Q: A valine on a target helix, flanked by alanine and phenylalanine, lies at the heart of this site. The target is an SRPBCC family protein from Pelagibius sp., possibly just one domain of it, and the binder is a 73-residue minibinder.

Target: MTKRAESRQSDDASSAVLTFTRNFDAPCKRVFDAWTNAEQLSNWFCPAGFTVVSCAVDFRVGGVFGVAMRSSDGRVFRWHNTYRDIVIPQRLAYASSILDEAGRPIFDAVTSVTFRERDGGTLLIVESAVEKLHDPAAAVFADAMEPGWREGLGNLAAFLHRQSKEG

Starting binder: GLSPREREEKIEELFQLLLRIYRKQNAAHGGDLDLDDWLDGAFEAAKPRFFPIRIDPEVRRRVRRQIREALAQ

Predicted complex (target, then binder):
Amino acid sequence: MTKRAESRQSDDASSAVLTFTRNFDAPCKRVFDAWTNAEQLSNWFCPAGFTVVSCAVDFRVGGVFGVAMRSSDGRVFRWHNTYRDIVIPQRLAYASSILDEAGRPIFDAVTSVTFRERDGGTLLIVESAVEKLHDPAAAVFADAMEPGWREGLGNLAAFLHRQSKEG
Amino acid sequence: GLSPREREEKIEELFQLLLRIYRKQNAAHGGDLDLDDWLDGAFEAAKPRFFPIRIDPEVRRRVRRQIREALAQ
Repeated sequence: MTKRAESRQSDDASSAVLTFTRNFDAPCKRVFDAWTNAEQLSNWFCPAGFTVVSCAVDFRVGGVFGVAMRSSDGRVFRWHNTYRDIVIPQRLAYASSILDEAGRPIFDAVTSVTFRERDGGTLLIVESAVEKLHDPAAAVFADAMEPGWREGLGNLAAFLHRQSKEG
Repeated sequence: GLSPREREEKIEELFQLLLRIYRKQNAAHGGDLDLDDWLDGAFEAAKPRFFPIRIDPEVRRRVRRQIREALAQ
């Protein structure tokens, strides 16, 4: 294994399962908290070309969390998630819908995040897969999940690094 | 700010991306996926990914023409 982050696509006809692995120099609880606190989530989740409009987290199984993001063309998209499994600080699982400005779903996905201790830091494992395209052109949004996750995890690493340095 | 060269590279990238995805989706739909209707949605879906280039009407016409030509092969 020669890379800090790695992705691959499943041969499943219904969807590809993307897997990302990445090491962080922060303890599992700190990495975990970045997913479960609205202030922290808003600092890393948003990809380049978007700005955060709002971010909310109801941290419990069945709780809704999400980010509304404005693209450079002014449109607002809503990443709407529901927690399905929470094992503090080791695992999160959630179901996602990406909603357009009118609140209609574009595509649905499921995500599982595992946080393993590794020499005082964390090995993060993200597994994510598209479950449904609500319209055939939504495949373009879904195709962006891989680079989107890679960028987001890089932003997370930068965010956690800044917190540890205290400047 | 992209340079003119970087902009042209991104437009080529857009063409290749949409052609690849259309072929896969059209095959999954038994060859019955209307290209023009699909492209209208696909250009809107691609906008965030291709920031900071604008997918304006000129870019859309150019890419649509390129895709039609590629599919006619």

How does the binder sit?

A: Its first two helices gather around that valine, the target's Val140, and the second reaches toward the target's Phe50 and the stretch from Ser71 to Arg75. Every structure and binding effect described here is computed, not measured.

Q: The first mutant combines L17M in helix 1 and A46K in helix 2. Leu17 grazes the target's Asp143, and Ala46 its Val140. What happens?

A: A large predicted loss follows, with no reliable placement of the binder. A charged lysine may suit the nonpolar Val140 poorly, but either change could be responsible.

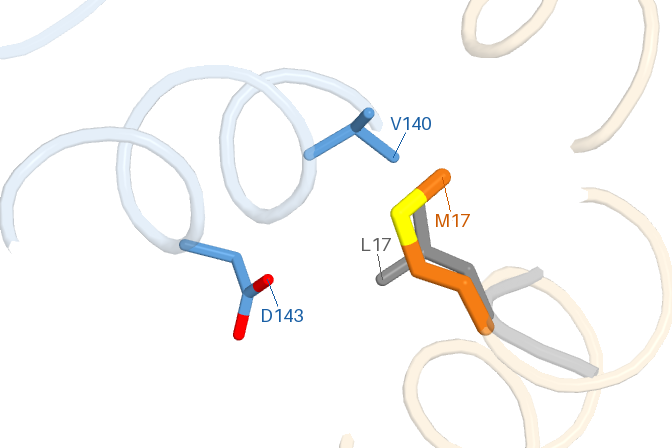
L17M near the target's Val140 and Asp143, with the old side chain gray, the new one orange and target residues blue. Throughout, dashed lines are the polar contacts of just the one model drawn; the text counts only contacts that most of the models share.

Q: What about P48S? This helix 2 proline rests against the target's Phe50 and Ser71.

A: It is predicted to be very harmful, and the binding arrangement becomes uncertain. Serine probably replaces neither the ring's nonpolar surface nor its restraint on the backbone.

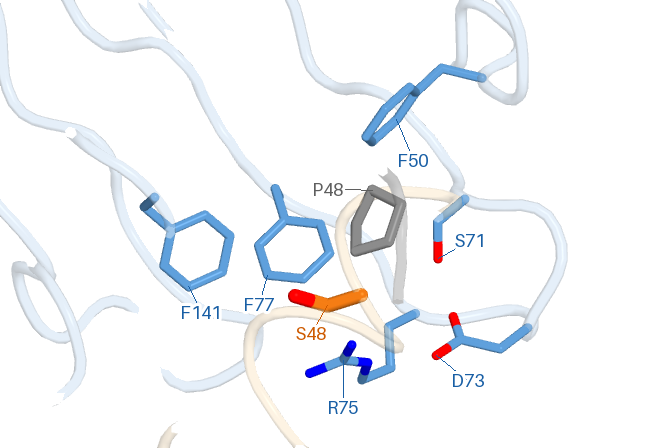
P48S with the target's Phe50, Ser71 and neighboring residues.

Q: Ile21, in helix 1, lies against the target's Ala139, Val140 and Asp143. How does I21M fare?

A: It is computed to be strongly unfavorable, leaving no dependable complex. Methionine is also hydrophobic, so shape is the likely issue: a long, flexible chain replaces a compact, branched one.

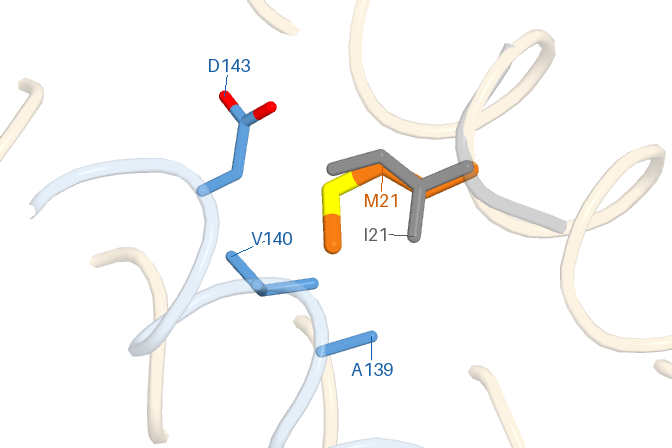
I21M beside the target's Ala139, Val140 and Asp143.

Q: Next come E44Q and F51L. Glu44, in helix 2, sits near the target's like-charged Asp73 and makes a salt bridge and backbone hydrogen bond with its Arg75. Phe51, in a loop, touches the target's Gly49 and Ser72.

A: Together they bring a large predicted loss and no settled position. Glutamine removes a charge and leucine an aromatic ring, and their effects cannot be separated.

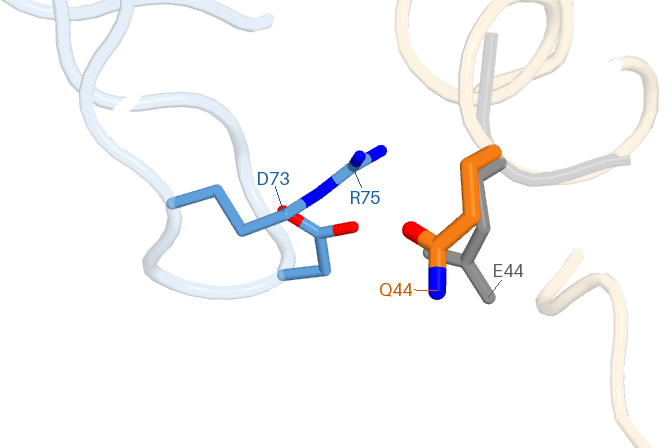
E44Q near the target's Asp73 and Arg75.

Q: And L17A, shortening the leucine that brushes the target's Asp143?

A: This is predicted to be very harmful, and the binder no longer docks convincingly. So faint a contact does not explain it; the leucine may support the binder's own structure.

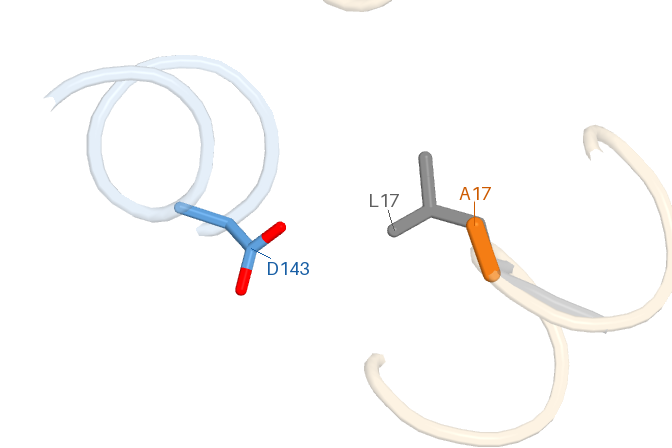
L17A beside the target's Asp143.

Q: What about R49K with F51N? Arg49, in helix 2, forms a salt bridge with the target's Asp143 and leans on its Ala144, while Phe51 meets its Gly49 and Ser72.

A: The pair is computed to be strongly unfavorable, with no trustworthy complex. Lysine keeps the charge in a different shape, and asparagine trades a ring for a small polar group. Either could matter.

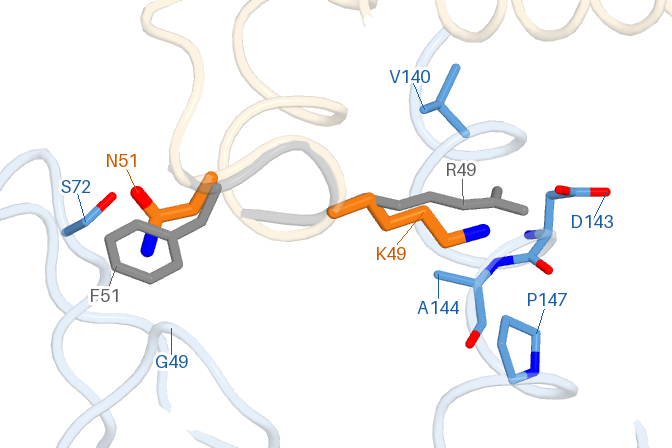
R49K and F51N with target residues including Gly49, Ser72, Asp143 and Ala144.

Q: Ala28, in helix 1, has no lasting contact with the target. What does A28R do?

A: It gives a predicted gain, and this mutant becomes the running best. The arginine just reaches the target's Ala13. Its length or charge may help at the rim, though that light touch explains little.

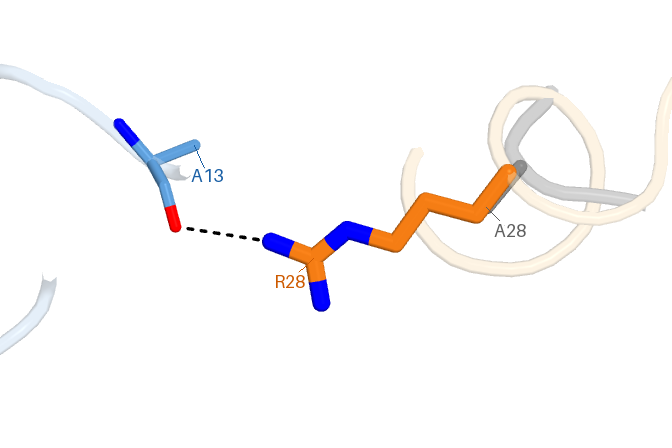
A28R near the target's Ala13.

Q: On that design, what about R49K alone, replacing the arginine that meets the target's Asp143 and Ala144?

A: The predicted loss is large, and the binder's placement is unresolved. Positive charge is evidently not enough here. Lysine may fit the space poorly, but the contacts do not show why.

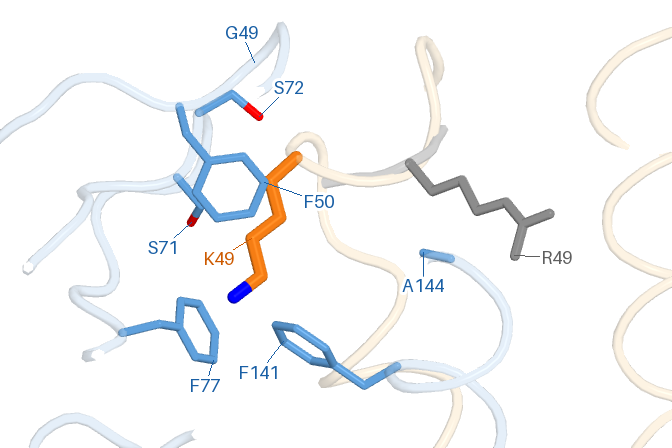
R49K with target residues including Phe50, Phe141 and Ala144.

Q: Now R28E and K47R. In the running best, Arg28 skims the target's Ala13, and Lys47, in helix 2, lightly touches its Asp73 and Arg75.

A: The combination is predicted to be very harmful and yields no reliable arrangement. Reversing the charge at 28 could be costly, as could a bulkier positive group near the target's Arg75.

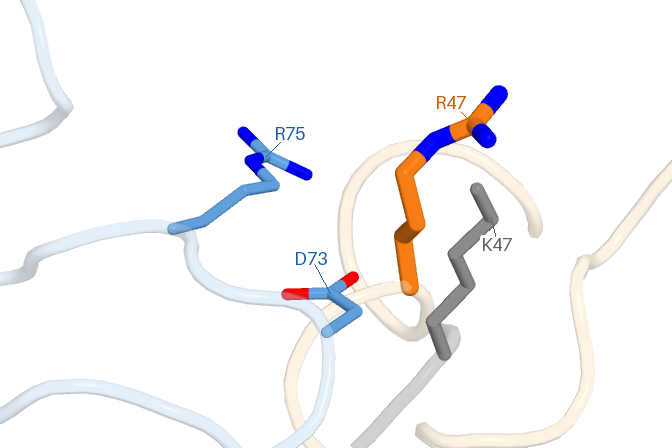
K47R beside the target's Asp73 and Arg75.

Q: How about I21V, trimming the isoleucine that lies on the target's Ala139, Val140 and Asp143?

A: It is predicted to be harmless but no better, so the running best keeps isoleucine. Valine holds on to Ala139 and Asp143 and loses Val140, while the binder's Leu17 settles against Asp143. Given the methionine result, compact branching seems to matter more than exact size.

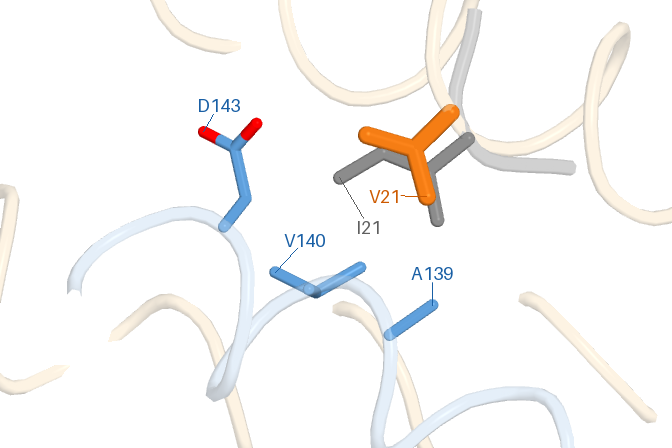
I21V with the target's Ala139, Val140 and Asp143.

Q: Another mutant pairs W38F with R49E. Trp38, in helix 2, covers the target's Pro136, Ala137 and Val140 and hydrogen bonds to the Pro136 backbone. Arg49 pairs with the target's Asp143.

A: A large predicted loss results, without a convincing complex. Phenylalanine cannot donate that hydrogen bond, and glutamate would put a negative charge near Asp143. Both are plausible causes.

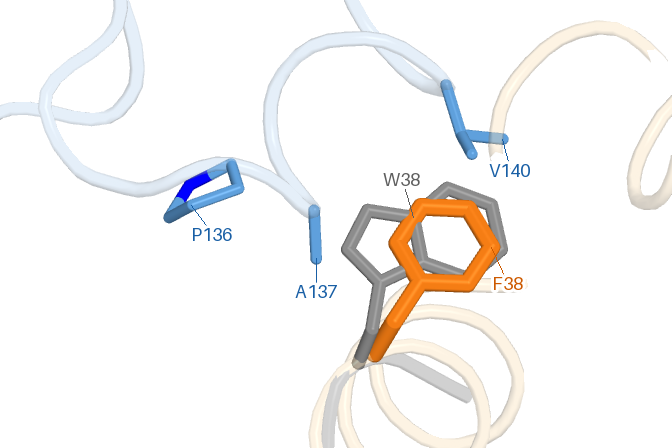
W38F beside the target's Pro136, Ala137 and Val140.

Q: And R49V, at the same arginine beside the target's Asp143 and Ala144?

A: It is computed to be about neutral and is not carried forward. The salt bridge goes, but valine nestles against the target's Phe141 and Ala144. The binder's Pro48 also gains Phe141, while its Phe51 leaves Ser72. Nonpolar packing apparently can stand in for the charge pair, something lysine may do poorly.

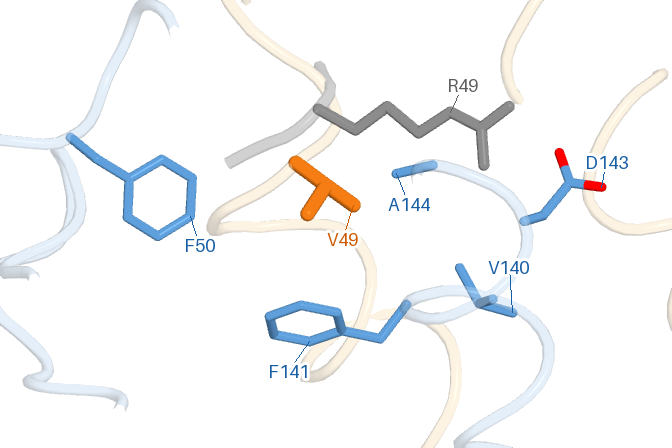
R49V with target residues including Phe141, Asp143 and Ala144.

Q: What about D37R with F51Y? Asp37, in helix 2, makes no persistent target contact, and Phe51 rests on the target's Ser72.

A: The pair is predicted to be helpful, and both changes join Arg28 in the running best. Arg37 still has no regular partner on the target, and Tyr51 stays on Ser72. A shift in overall charge or the added hydroxyl might help, but the contacts single out neither.

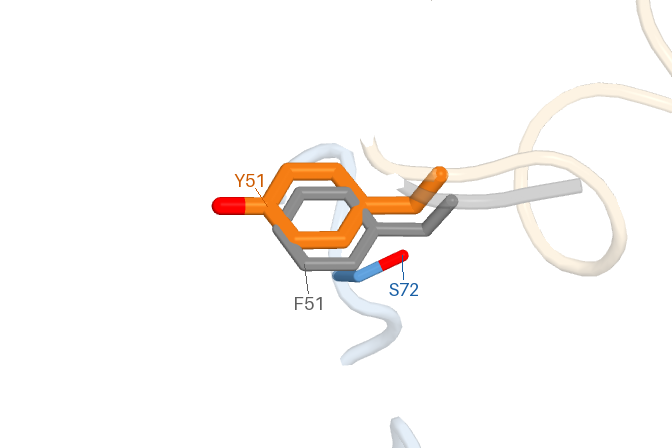
F51Y beside the target's Ser72.

Q: His29, in helix 1, sits against the target's Pro136. How does H29Y do?

A: It is computed to be strongly unfavorable. Tyrosine still touches Pro136, and the binder even gains contacts: Glu44 forms a salt bridge with the target's Arg75, and Pro48 meets its Phe77. These do not explain the loss, though the larger ring may shift the binder's seating.

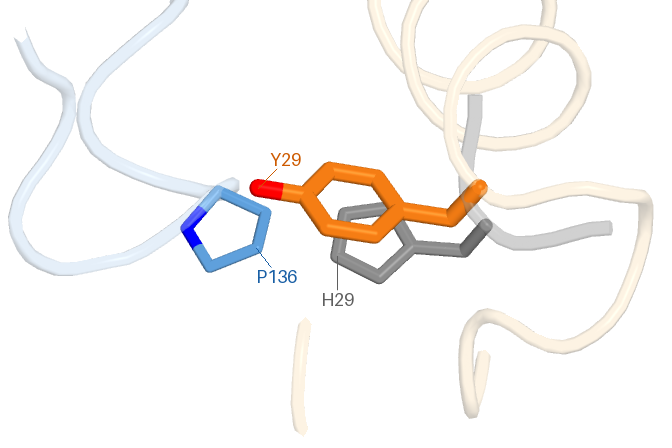
H29Y beside the target's Pro136.

Q: Next are R28I and A45K. Arg28 now lies against the target's Ser14, and Ala45, in helix 2, against its Val140 and Phe141.

A: They bring a large predicted loss, with no dependable docking. Lysine would push bulk and charge into a close nonpolar contact, though losing the arginine may also count.

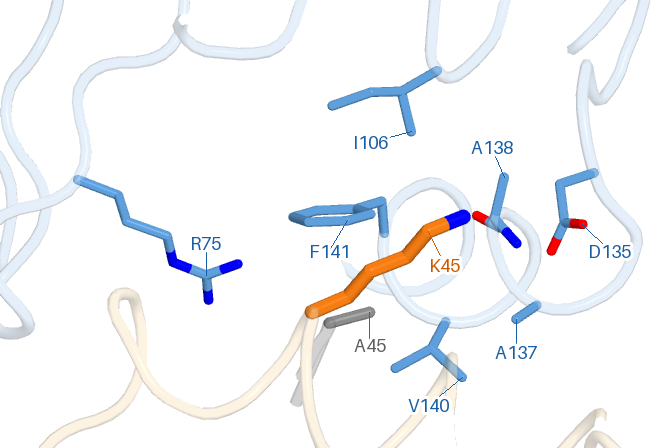
A45K with target residues including Val140 and Phe141.

Q: What does I21M do in the present running best, where Ile21 still touches the target's Ala139, Val140 and Asp143?

A: Again it is predicted to be very harmful, and the complex is uncertain. The repeat supports a preference for a compact, branched side chain.

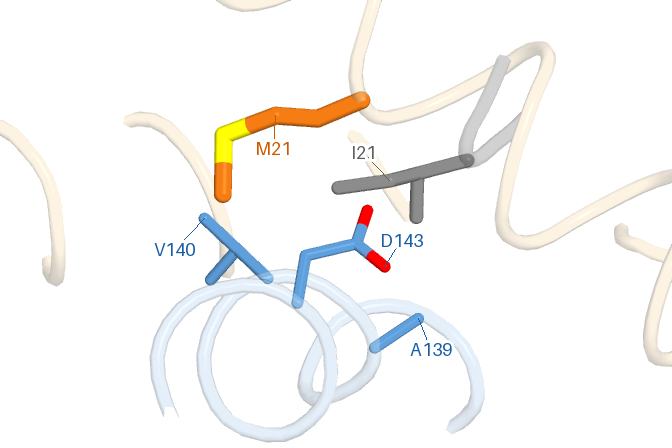
I21M near the target's Ala139, Val140 and Asp143.

Q: And A42G with A45V, both in helix 2? Ala42 grazes the target's Ala137 and Val140, and Ala45 sits on its Val140 and Phe141.

A: The predicted loss is large, with no clear binding position. Glycine tends to loosen a helix, and valine may crowd the space alanine fills. Neither change is isolated.

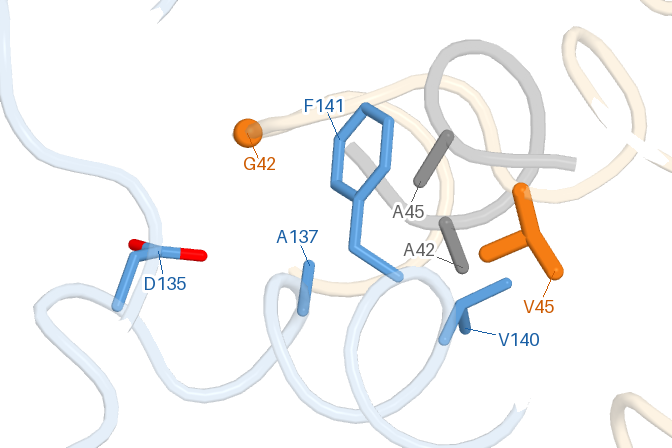
A42G and A45V with the target's Asp135, Ala137, Val140 and Phe141.

Q: Which design is best overall?

A: The one carrying A28R, D37R and F51Y, a large predicted gain over the start, with a confidently modelled interface.

Its sequence: GLSPREREEKIEELFQLLLRIYRKQNARHGGDLDLDRWLDGAFEAAKPRFYPIRIDPEVRRRVRRQIREALAQ

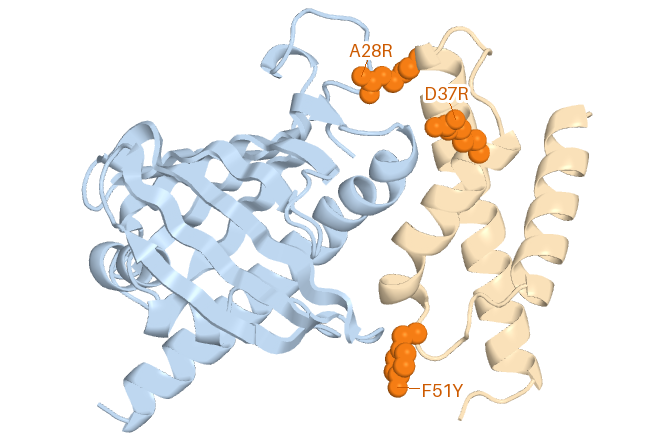
The final complex, with the target pale blue, the binder pale orange and side chains that differ from the start as orange spheres.

Q: What does this target want from a binder?

A: The predictions favor a close nonpolar fit around the target's Val140, supplied by the binder's Leu18, Ile21, Trp38 and Ala45, with Trp38 also hydrogen bonding to the target's Pro136 backbone. They favor isoleucine or valine at binder position 21, leucine at 17, histidine at 29 and proline at 48. Position 49 accepts arginine, pairing with the target's Asp143, or valine, packing on its Phe141. At the rim, arginine is favored at 28, and Arg37 and Tyr51 are favored as a pair.

The single changes to avoid, by these predictions, are L17A, I21M, H29Y, P48S and R49K. Enlarging Ala45, replacing Trp38 and removing the ring at 51 also look risky, although that evidence comes only from paired changes.